A leucine on a helix of the target, a HicB family antitoxin from a bacterial type II toxin-antitoxin system, meets all three binding loops (CDRs) of the starting nanobody. Acidic side chains flank it, and a loop lies alongside. All structures and binding changes here are computed, not measured.

Target: MKDTLAYKGFTGSVHFSADDKVFHGKLMDINDLVTFDGETVDELINAFHDATDDYLALCKEVGKEPAKAPKGSFNVRISPQLHGQAIRAARIQKITLNKLVQTALAHEVKRLTDAPAKRKKEKKMGECHS

Starting nanobody: QVQLQESGGGLVQAGGSLRLSCAASGNISSITLIGWYRQAPGKEREFVAGILNGEPNYADSVKGRFTISRDNAKNTVYLQMNSLKPEDTAVYYCAARLIGVKPYYWGQGTQVTVSS

A model of the two together, with the target as the first chain:
Amino acid sequence: MKDTLAYKGFTGSVHFSADDKVFHGKLMDINDLVTFDGETVDELINAFHDATDDYLALCKEVGKEPAKAPKGSFNVRISPQLHGQAIRAARIQKITLNKLVQTALAHEVKRLTDAPAKRKKEKKMGECHS
Amino acid sequence: QVQLQESGGGLVQAGGSLRLSCAASGNISSITLIGWYRQAPGKEREFVAGILNGEPNYADSVKGRFTISRDNAKNTVYLQMNSLKPEDTAVYYCAARLIGVKPYYWGQGTQVTVSS
């Protein structure tokens, strides 16, 4: 279990630096680097709240939607029958369930986006989507 | 402690172009937002364009006409202003925000005047 803080839908990591005698952390699950620190628990919590509010205010100021970076990890819910079928299929193919799902997802994504119309992989990666 | 030095302002006819420069020095590794605000006489200072954590952002009024860019080797941010209109007349300020520092750091401003 990791030590984390929560505020306005954001998660903040918590670490202690013995060399600097300070608590510190960063906003998790976002593309942008947003950090905070404090010498006490209360200072750290307040710094986390302030950093979160500041990040949201800056996003609003410039018209950017706050977006969480894709981590390559997400939750899905599937029928128990399909789940069992996927487990068995992965075992037969001697691959992990995770690998089976990755392969299946890659194929479906390619099928849905495969076309002469290329999605432009612009340098605008990390742009907030509505 | 961040210092910002603007240059490139001036007088230009409507439809013309200007390029503003902002050289940043000091504790620049902590900059979260760097970019441009402007203030016309009698109006509040407003956001024009900025790079937030490496990502360019623009006010609606300048999208498609202005382009912000950065030269990391020179720690300089540029604002290319095309298709200028008299409404773009203002003092343009380079501005920066650092993580954990509420006040903006501001340059001294550079006048842009667009004549009709």

That leucine is target L58, and its acidic neighbours are D54 and E61. Every substitution is made in the binder, and each candidate is built on and compared with the best design so far.

## Candidate 1

Q: What does L52V do in CDR2?

A: It is predicted to bind more weakly. Binder L52 rests against target L58, C59 and K64. Valine may be too short to reach them, though the candidate cannot be placed reliably.

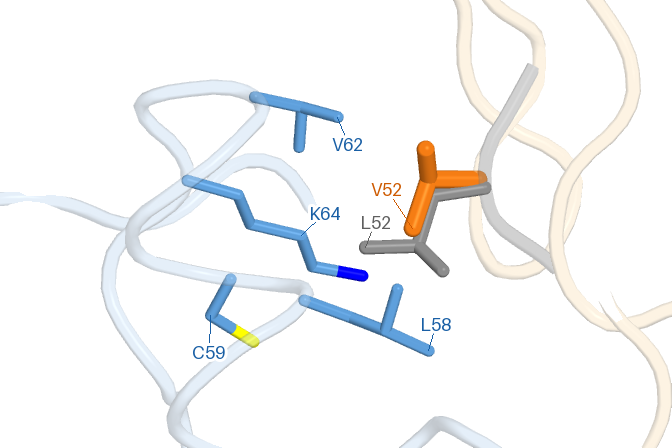
L52V laid onto the earlier pose, with the old side chain gray, the new one orange and target L58, C59, V62 and K64 blue. These views use one predicted model apiece and draw its polar contacts as dashes; the text goes by what most predictions agree on, which may be fewer bonds.

## Candidate 2

Q: How does E55V/I99S fare?

A: Weaker binding is predicted. Binder E55 forms a salt bridge with target K64, which valine cannot do, while binder I99 grazes target L33, V34 and T35. The new arrangement is uncertain, and either substitution could be responsible.

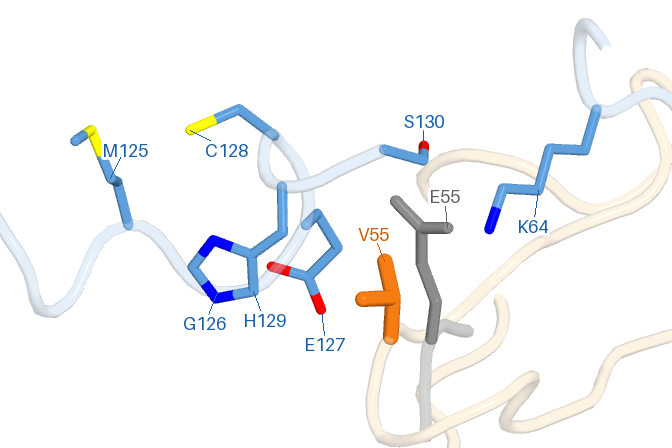
E55V beside target K64 and residues M125 to S130.

## Candidate 3

Q: What about R97N/I99G, both in CDR3?

A: The pair is predicted to bind more weakly. Binder R97 pairs with the charge of target D54 and leans on L58. No dependable structure emerges, but losing that charge or loosening the loop with glycine could matter.

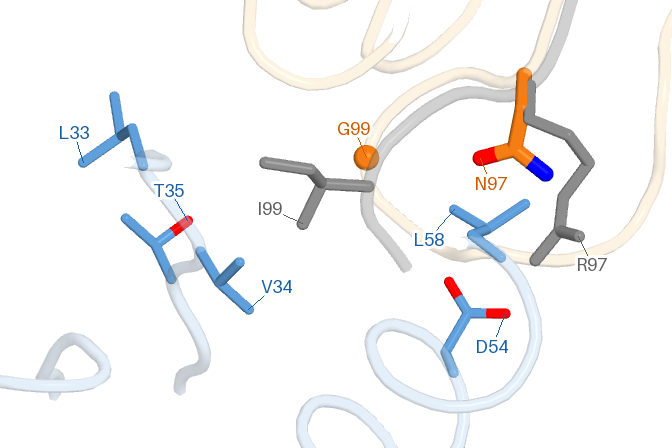
R97N/I99G laid onto the earlier pose, near target L33 to T35, D54 and L58.

## Candidate 4

Q: And aromatic rings at those positions, R97W/I99F?

A: Binding is again expected to be weaker. The rings offer more nonpolar surface but give up the salt bridge to target D54. Where they would settle is unclear.

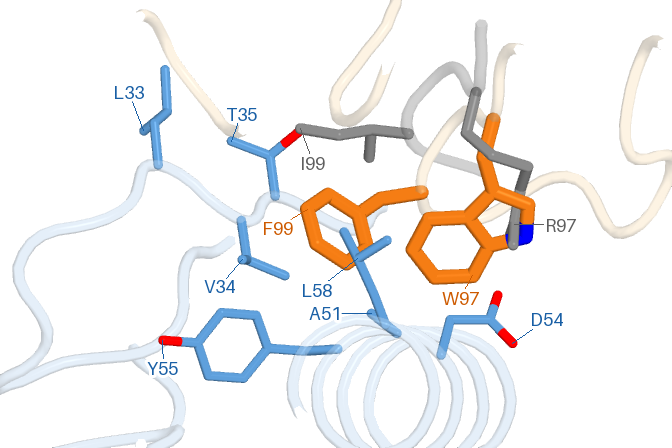
R97W/I99F with target V34, D54, Y55 and L58.

## Candidate 5

Q: What follows from R97P/Y104W?

A: This candidate is predicted to bind more weakly, with no trustworthy placement. Proline cannot pair with target D54 and may distort CDR3. Binder Y104 only brushes target L58 and E61, but tryptophan there could also contribute.

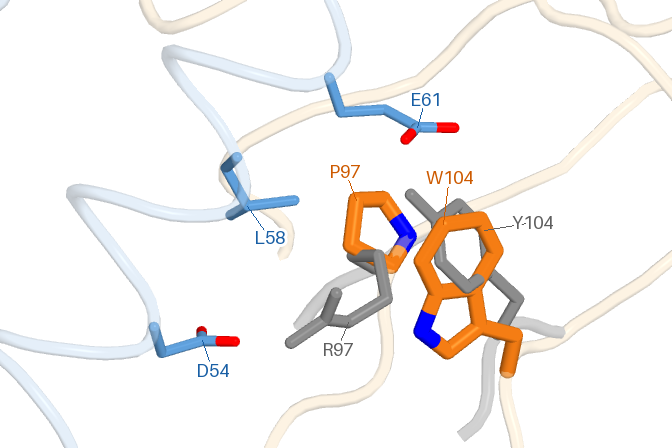
R97P/Y104W laid onto the earlier pose, by target D54, L58 and E61.

## Candidate 6

Q: How does L52A/Y104H compare?

A: Modelled binding is weaker. Alanine probably forfeits the leucine's packing against target L58 and C59, but the geometry is unresolved and the histidine's effect cannot be separated.

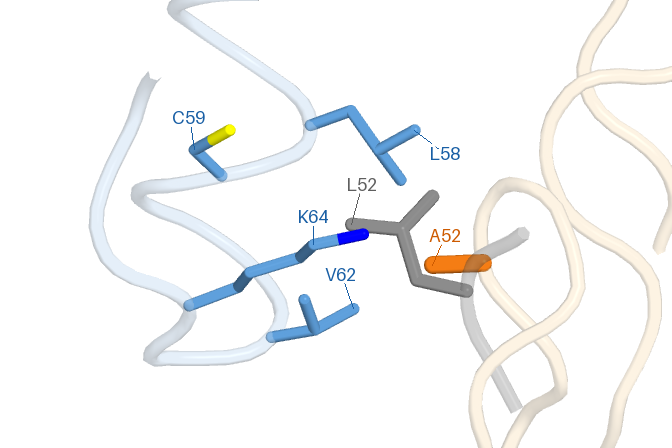
L52A facing target L58, C59, V62 and K64.

## Candidate 7

Q: What happens with N53K/N57L in CDR2?

A: The prediction is weaker binding. Binder N53 lies against target D32, and binder N57 against target V62. Lysine near an acid and leucine near a valine look reasonable, so these contacts do not explain the result, and the new ones are unknown.

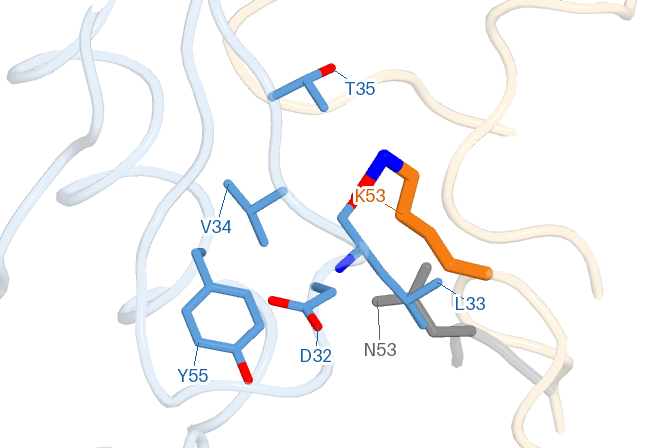
N53K near target D32, L33 and Y55.

## Candidate 8

Q: What does N53T/R97H bring?

A: It is predicted to bind more tightly, and both substitutions carry forward. Binder T53 leaves target D32 to pack against I30 and L33 and hydrogen-bond to K64. Binder H97 replaces the salt bridge to target D54 with a hydrogen bond and packing, while keeping L58. The unchanged binder I99 now settles against target V34, D54 and Y55. Compact polar side chains may allow a closer fit, though neither substitution can be credited alone.

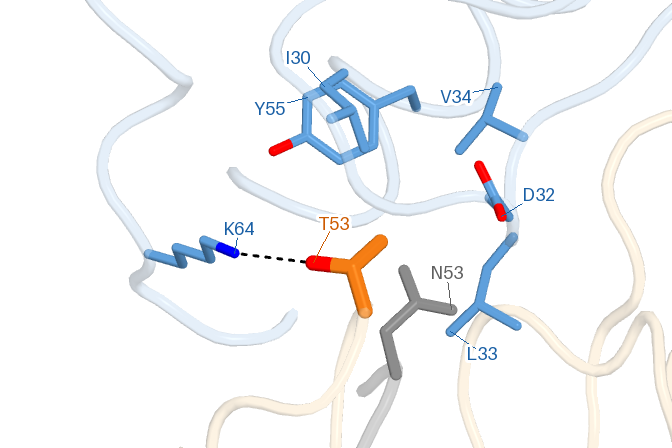
N53T among target I30, D32, L33, Y55 and K64.

## Candidate 9

Q: What does a positive charge do, as in L52K?

A: Predicted binding is far weaker. The leucine covers target L58 and C59 and touches K64. No clear pose results, but lysine would plausibly bring charge onto a nonpolar patch, beside another lysine.

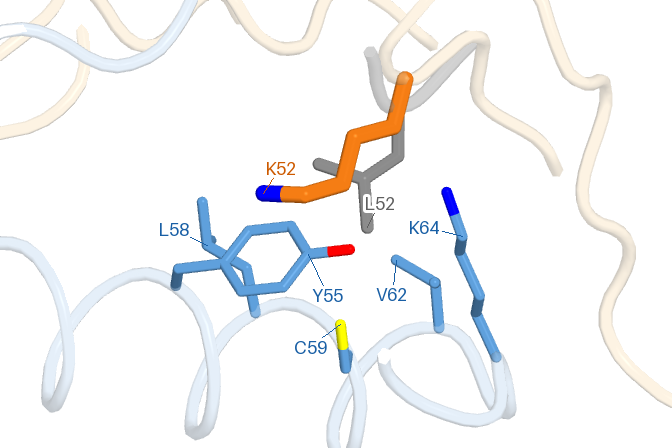
L52K laid onto the earlier pose, against target Y55, L58, C59 and K64.

## Candidate 10

Q: How does Y104H fare alone?

A: The candidate is predicted to bind more tightly and becomes the best design so far. Where tyrosine only skimmed target L58 and E61, histidine hydrogen-bonds to E61, a likely source of the gain. Candidate 6 also carried this substitution, so L52A or the earlier background may have masked its value.

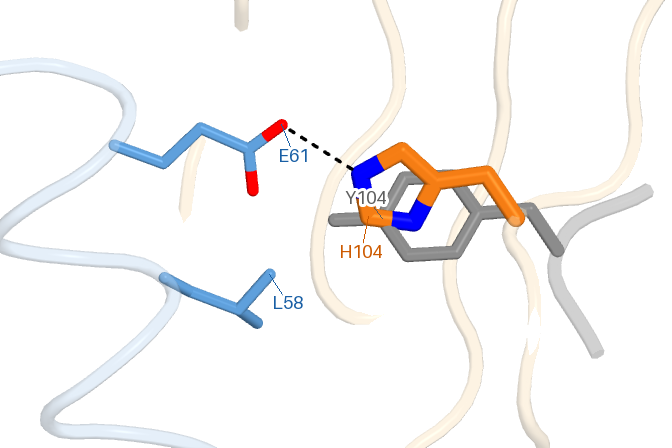
Y104H beside target L58 and E61.

## Candidate 11

Q: What if T53N/H97R restores the starting residues there?

A: Much weaker binding is predicted, without a reliable structure. In the best design so far, binder T53 packs against target L33 and Y55, and binder H97 engages target D54 and L58. The pair evidently still matters with binder H104 present.

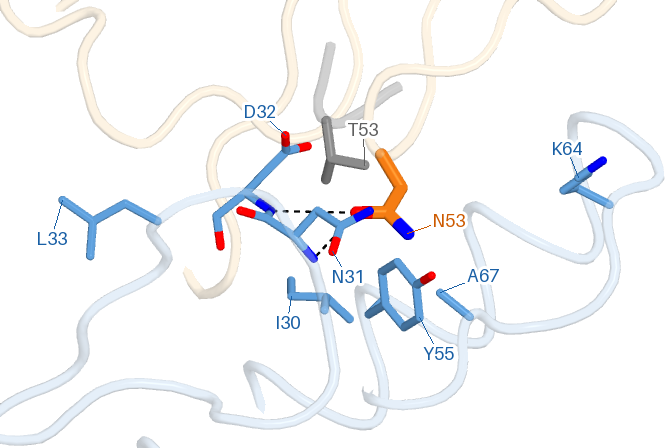
T53N near target N31, D32, L33 and Y55.

## Candidate 12

Q: And a negative charge, L52E?

A: It is predicted to bind far more weakly. Glutamate might in principle pair with target K64, but no convincing arrangement appears. With valine, alanine and lysine also in weaker candidates, target L58 and C59 seem to need a nonpolar partner of leucine's reach.

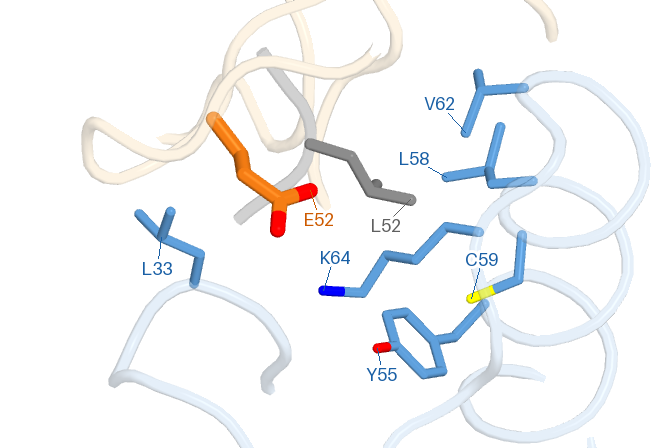
L52E laid onto the earlier pose, by target L58, C59 and K64.

## Candidate 13

Q: What does S30T do in CDR1?

A: Predicted binding is about the same, and serine stays. It scarcely reaches target L33, and threonine makes no lasting contact, so little seems to be at stake.

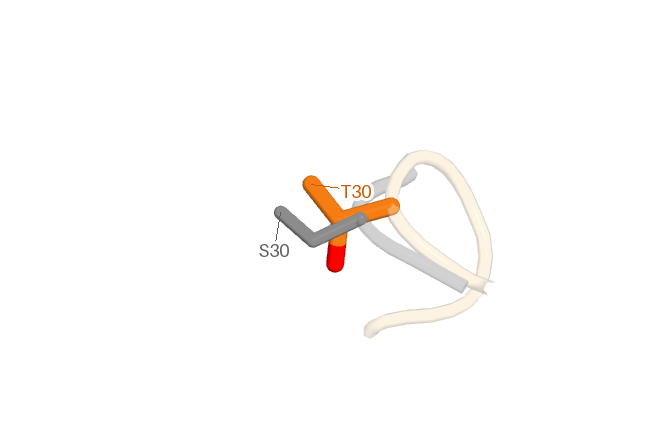
S30T, with no target residue close enough to draw.

## Candidate 14

Q: How does H97L turn out?

A: Binding is expected to be far weaker. Leucine could in principle pack against target L58, but cannot replace histidine's hydrogen bond to D54. Its placement is uncertain. Since arginine and asparagine also donate hydrogen bonds, histidine's shape probably counts as well as its polarity.

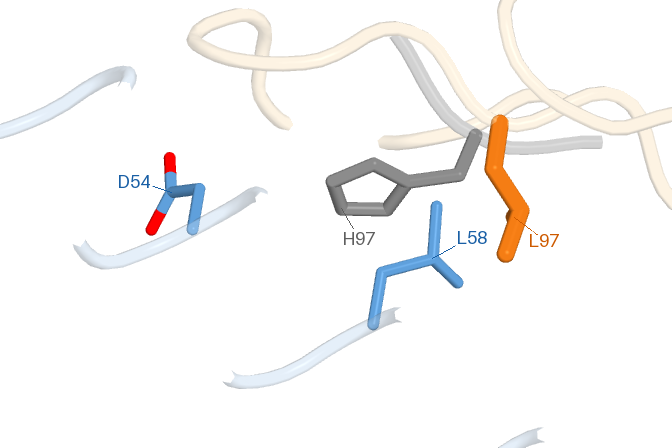
H97L with target D54 and L58.

## Candidate 15

Q: What comes of I99N/P103R?

A: Tighter binding is predicted, and both substitutions are kept. Binder I99 packed against target V34, A51, D54 and Y55; asparagine instead hydrogen-bonds to target T35 and to the backbone of L33 and T35. Binder T32 loses its packing against target L58, and binder G100 its backbone hydrogen bond to target D54. The new bonds may outweigh these losses. Neither residue at binder position 103 holds a stable contact, although an indirect effect remains possible.

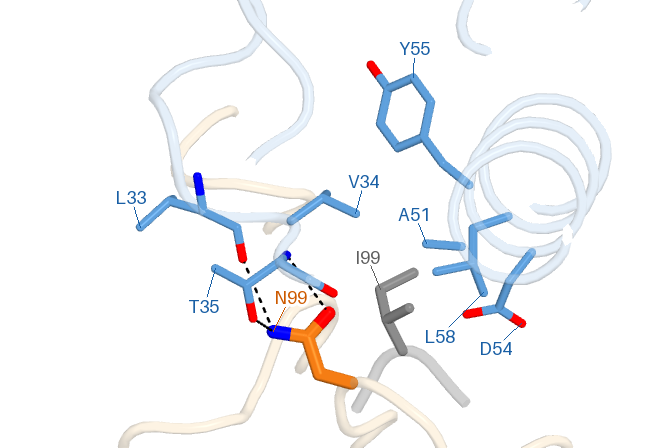
I99N among target L33, V34, T35, D54 and Y55.

## Candidate 16

Q: What about I28T in CDR1?

A: Modelled binding is essentially unchanged, so isoleucine remains. Neither side chain consistently touches the target.

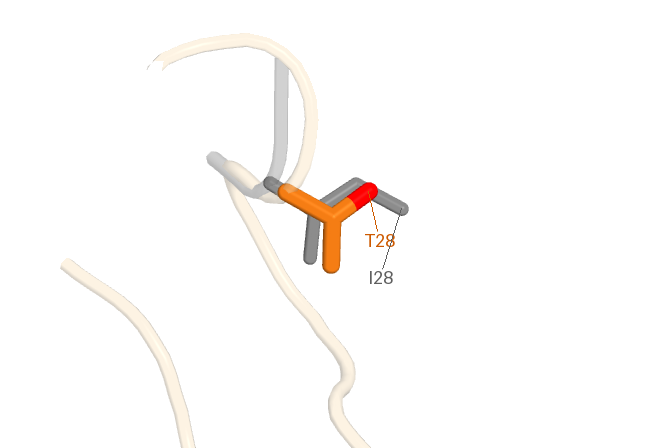
I28T, with no target residue near enough to show.

## Candidate 17

Q: How does T32R/N99D fare?

A: It is predicted to bind more weakly. Binder T32 made only glancing contact, whereas arginine forms a salt bridge with target D54, packs against A51 and L58, and bonds to the T35 backbone. However, binder D99 loses asparagine's hydrogen bonds, and binder T53 loses its backbone bond to target N31 and its packing against target L33. Aspartate lacks asparagine's donor group, which may help explain why the gains fall short.

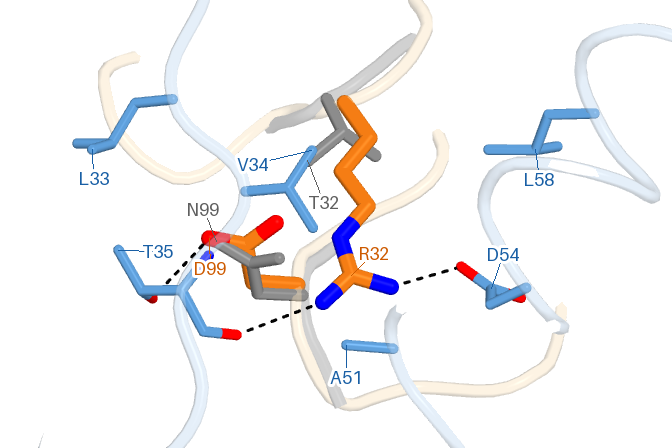
T32R/N99D near target L33, T35, A51, D54 and L58.

## Candidate 18

Q: What does T53L/N99T do?

A: Weaker binding is the prediction. Binder L53 packs against target V34 and Y55 but lacks the backbone bond to target N31, and binder L52 slips off target Y55. Binder T99 merely grazes target L33 and T35, perhaps being too short for asparagine's bonds. Either substitution could account for the loss.

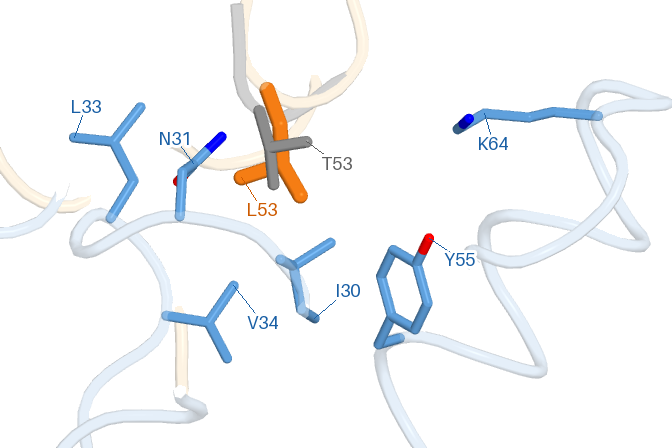
T53L beside target N31, L33, V34 and Y55.

## What the target wants

The best design overall is candidate 15, carrying N53T/R97H/I99N/P103R/Y104H. It is predicted to bind far more tightly than the start, and its interface is modelled with moderate confidence.

Final nanobody: QVQLQESGGGLVQAGGSLRLSCAASGNISSITLIGWYRQAPGKEREFVAGILTGEPNYADSVKGRFTISRDNAKNTVYLQMNSLKPEDTAVYYCAAHLNGVKRHYWGQGTQVTVSS

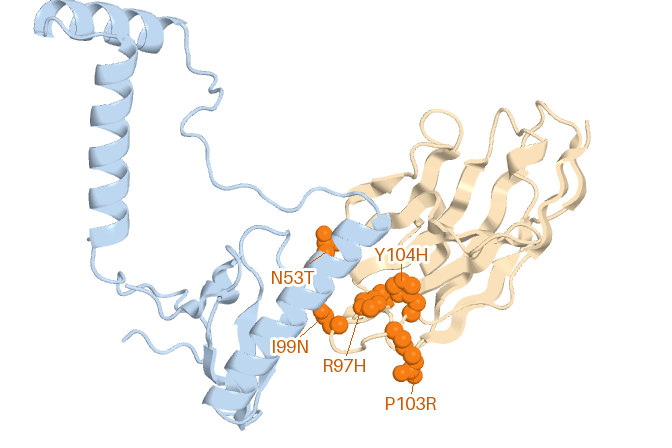
The final complex, target pale blue and binder pale orange, with side chains that differ from the start as orange spheres.

The predictions favor a nonpolar centre: binder L52 against target Y55, L58 and C59, binder L33 against target L58 and V62, and binder F47 joining N57 against target V62. Around it they favor polar partners for the target's charges, with binder H97 at target D54, binder Y37 and H104 at target E61, and binder E55 at target K64. Along the neighbouring loop and strand, they favor a compact binder T53 by target N31 and L33, and an amide at binder position 99 reaching target L33 and T35, though both preferences rest on paired substitutions.

They disfavor shortening or charging binder L52, replacing binder H97 with a purely nonpolar side chain, and giving up the hydrogen bonds of binder N99, even in exchange for new contacts elsewhere.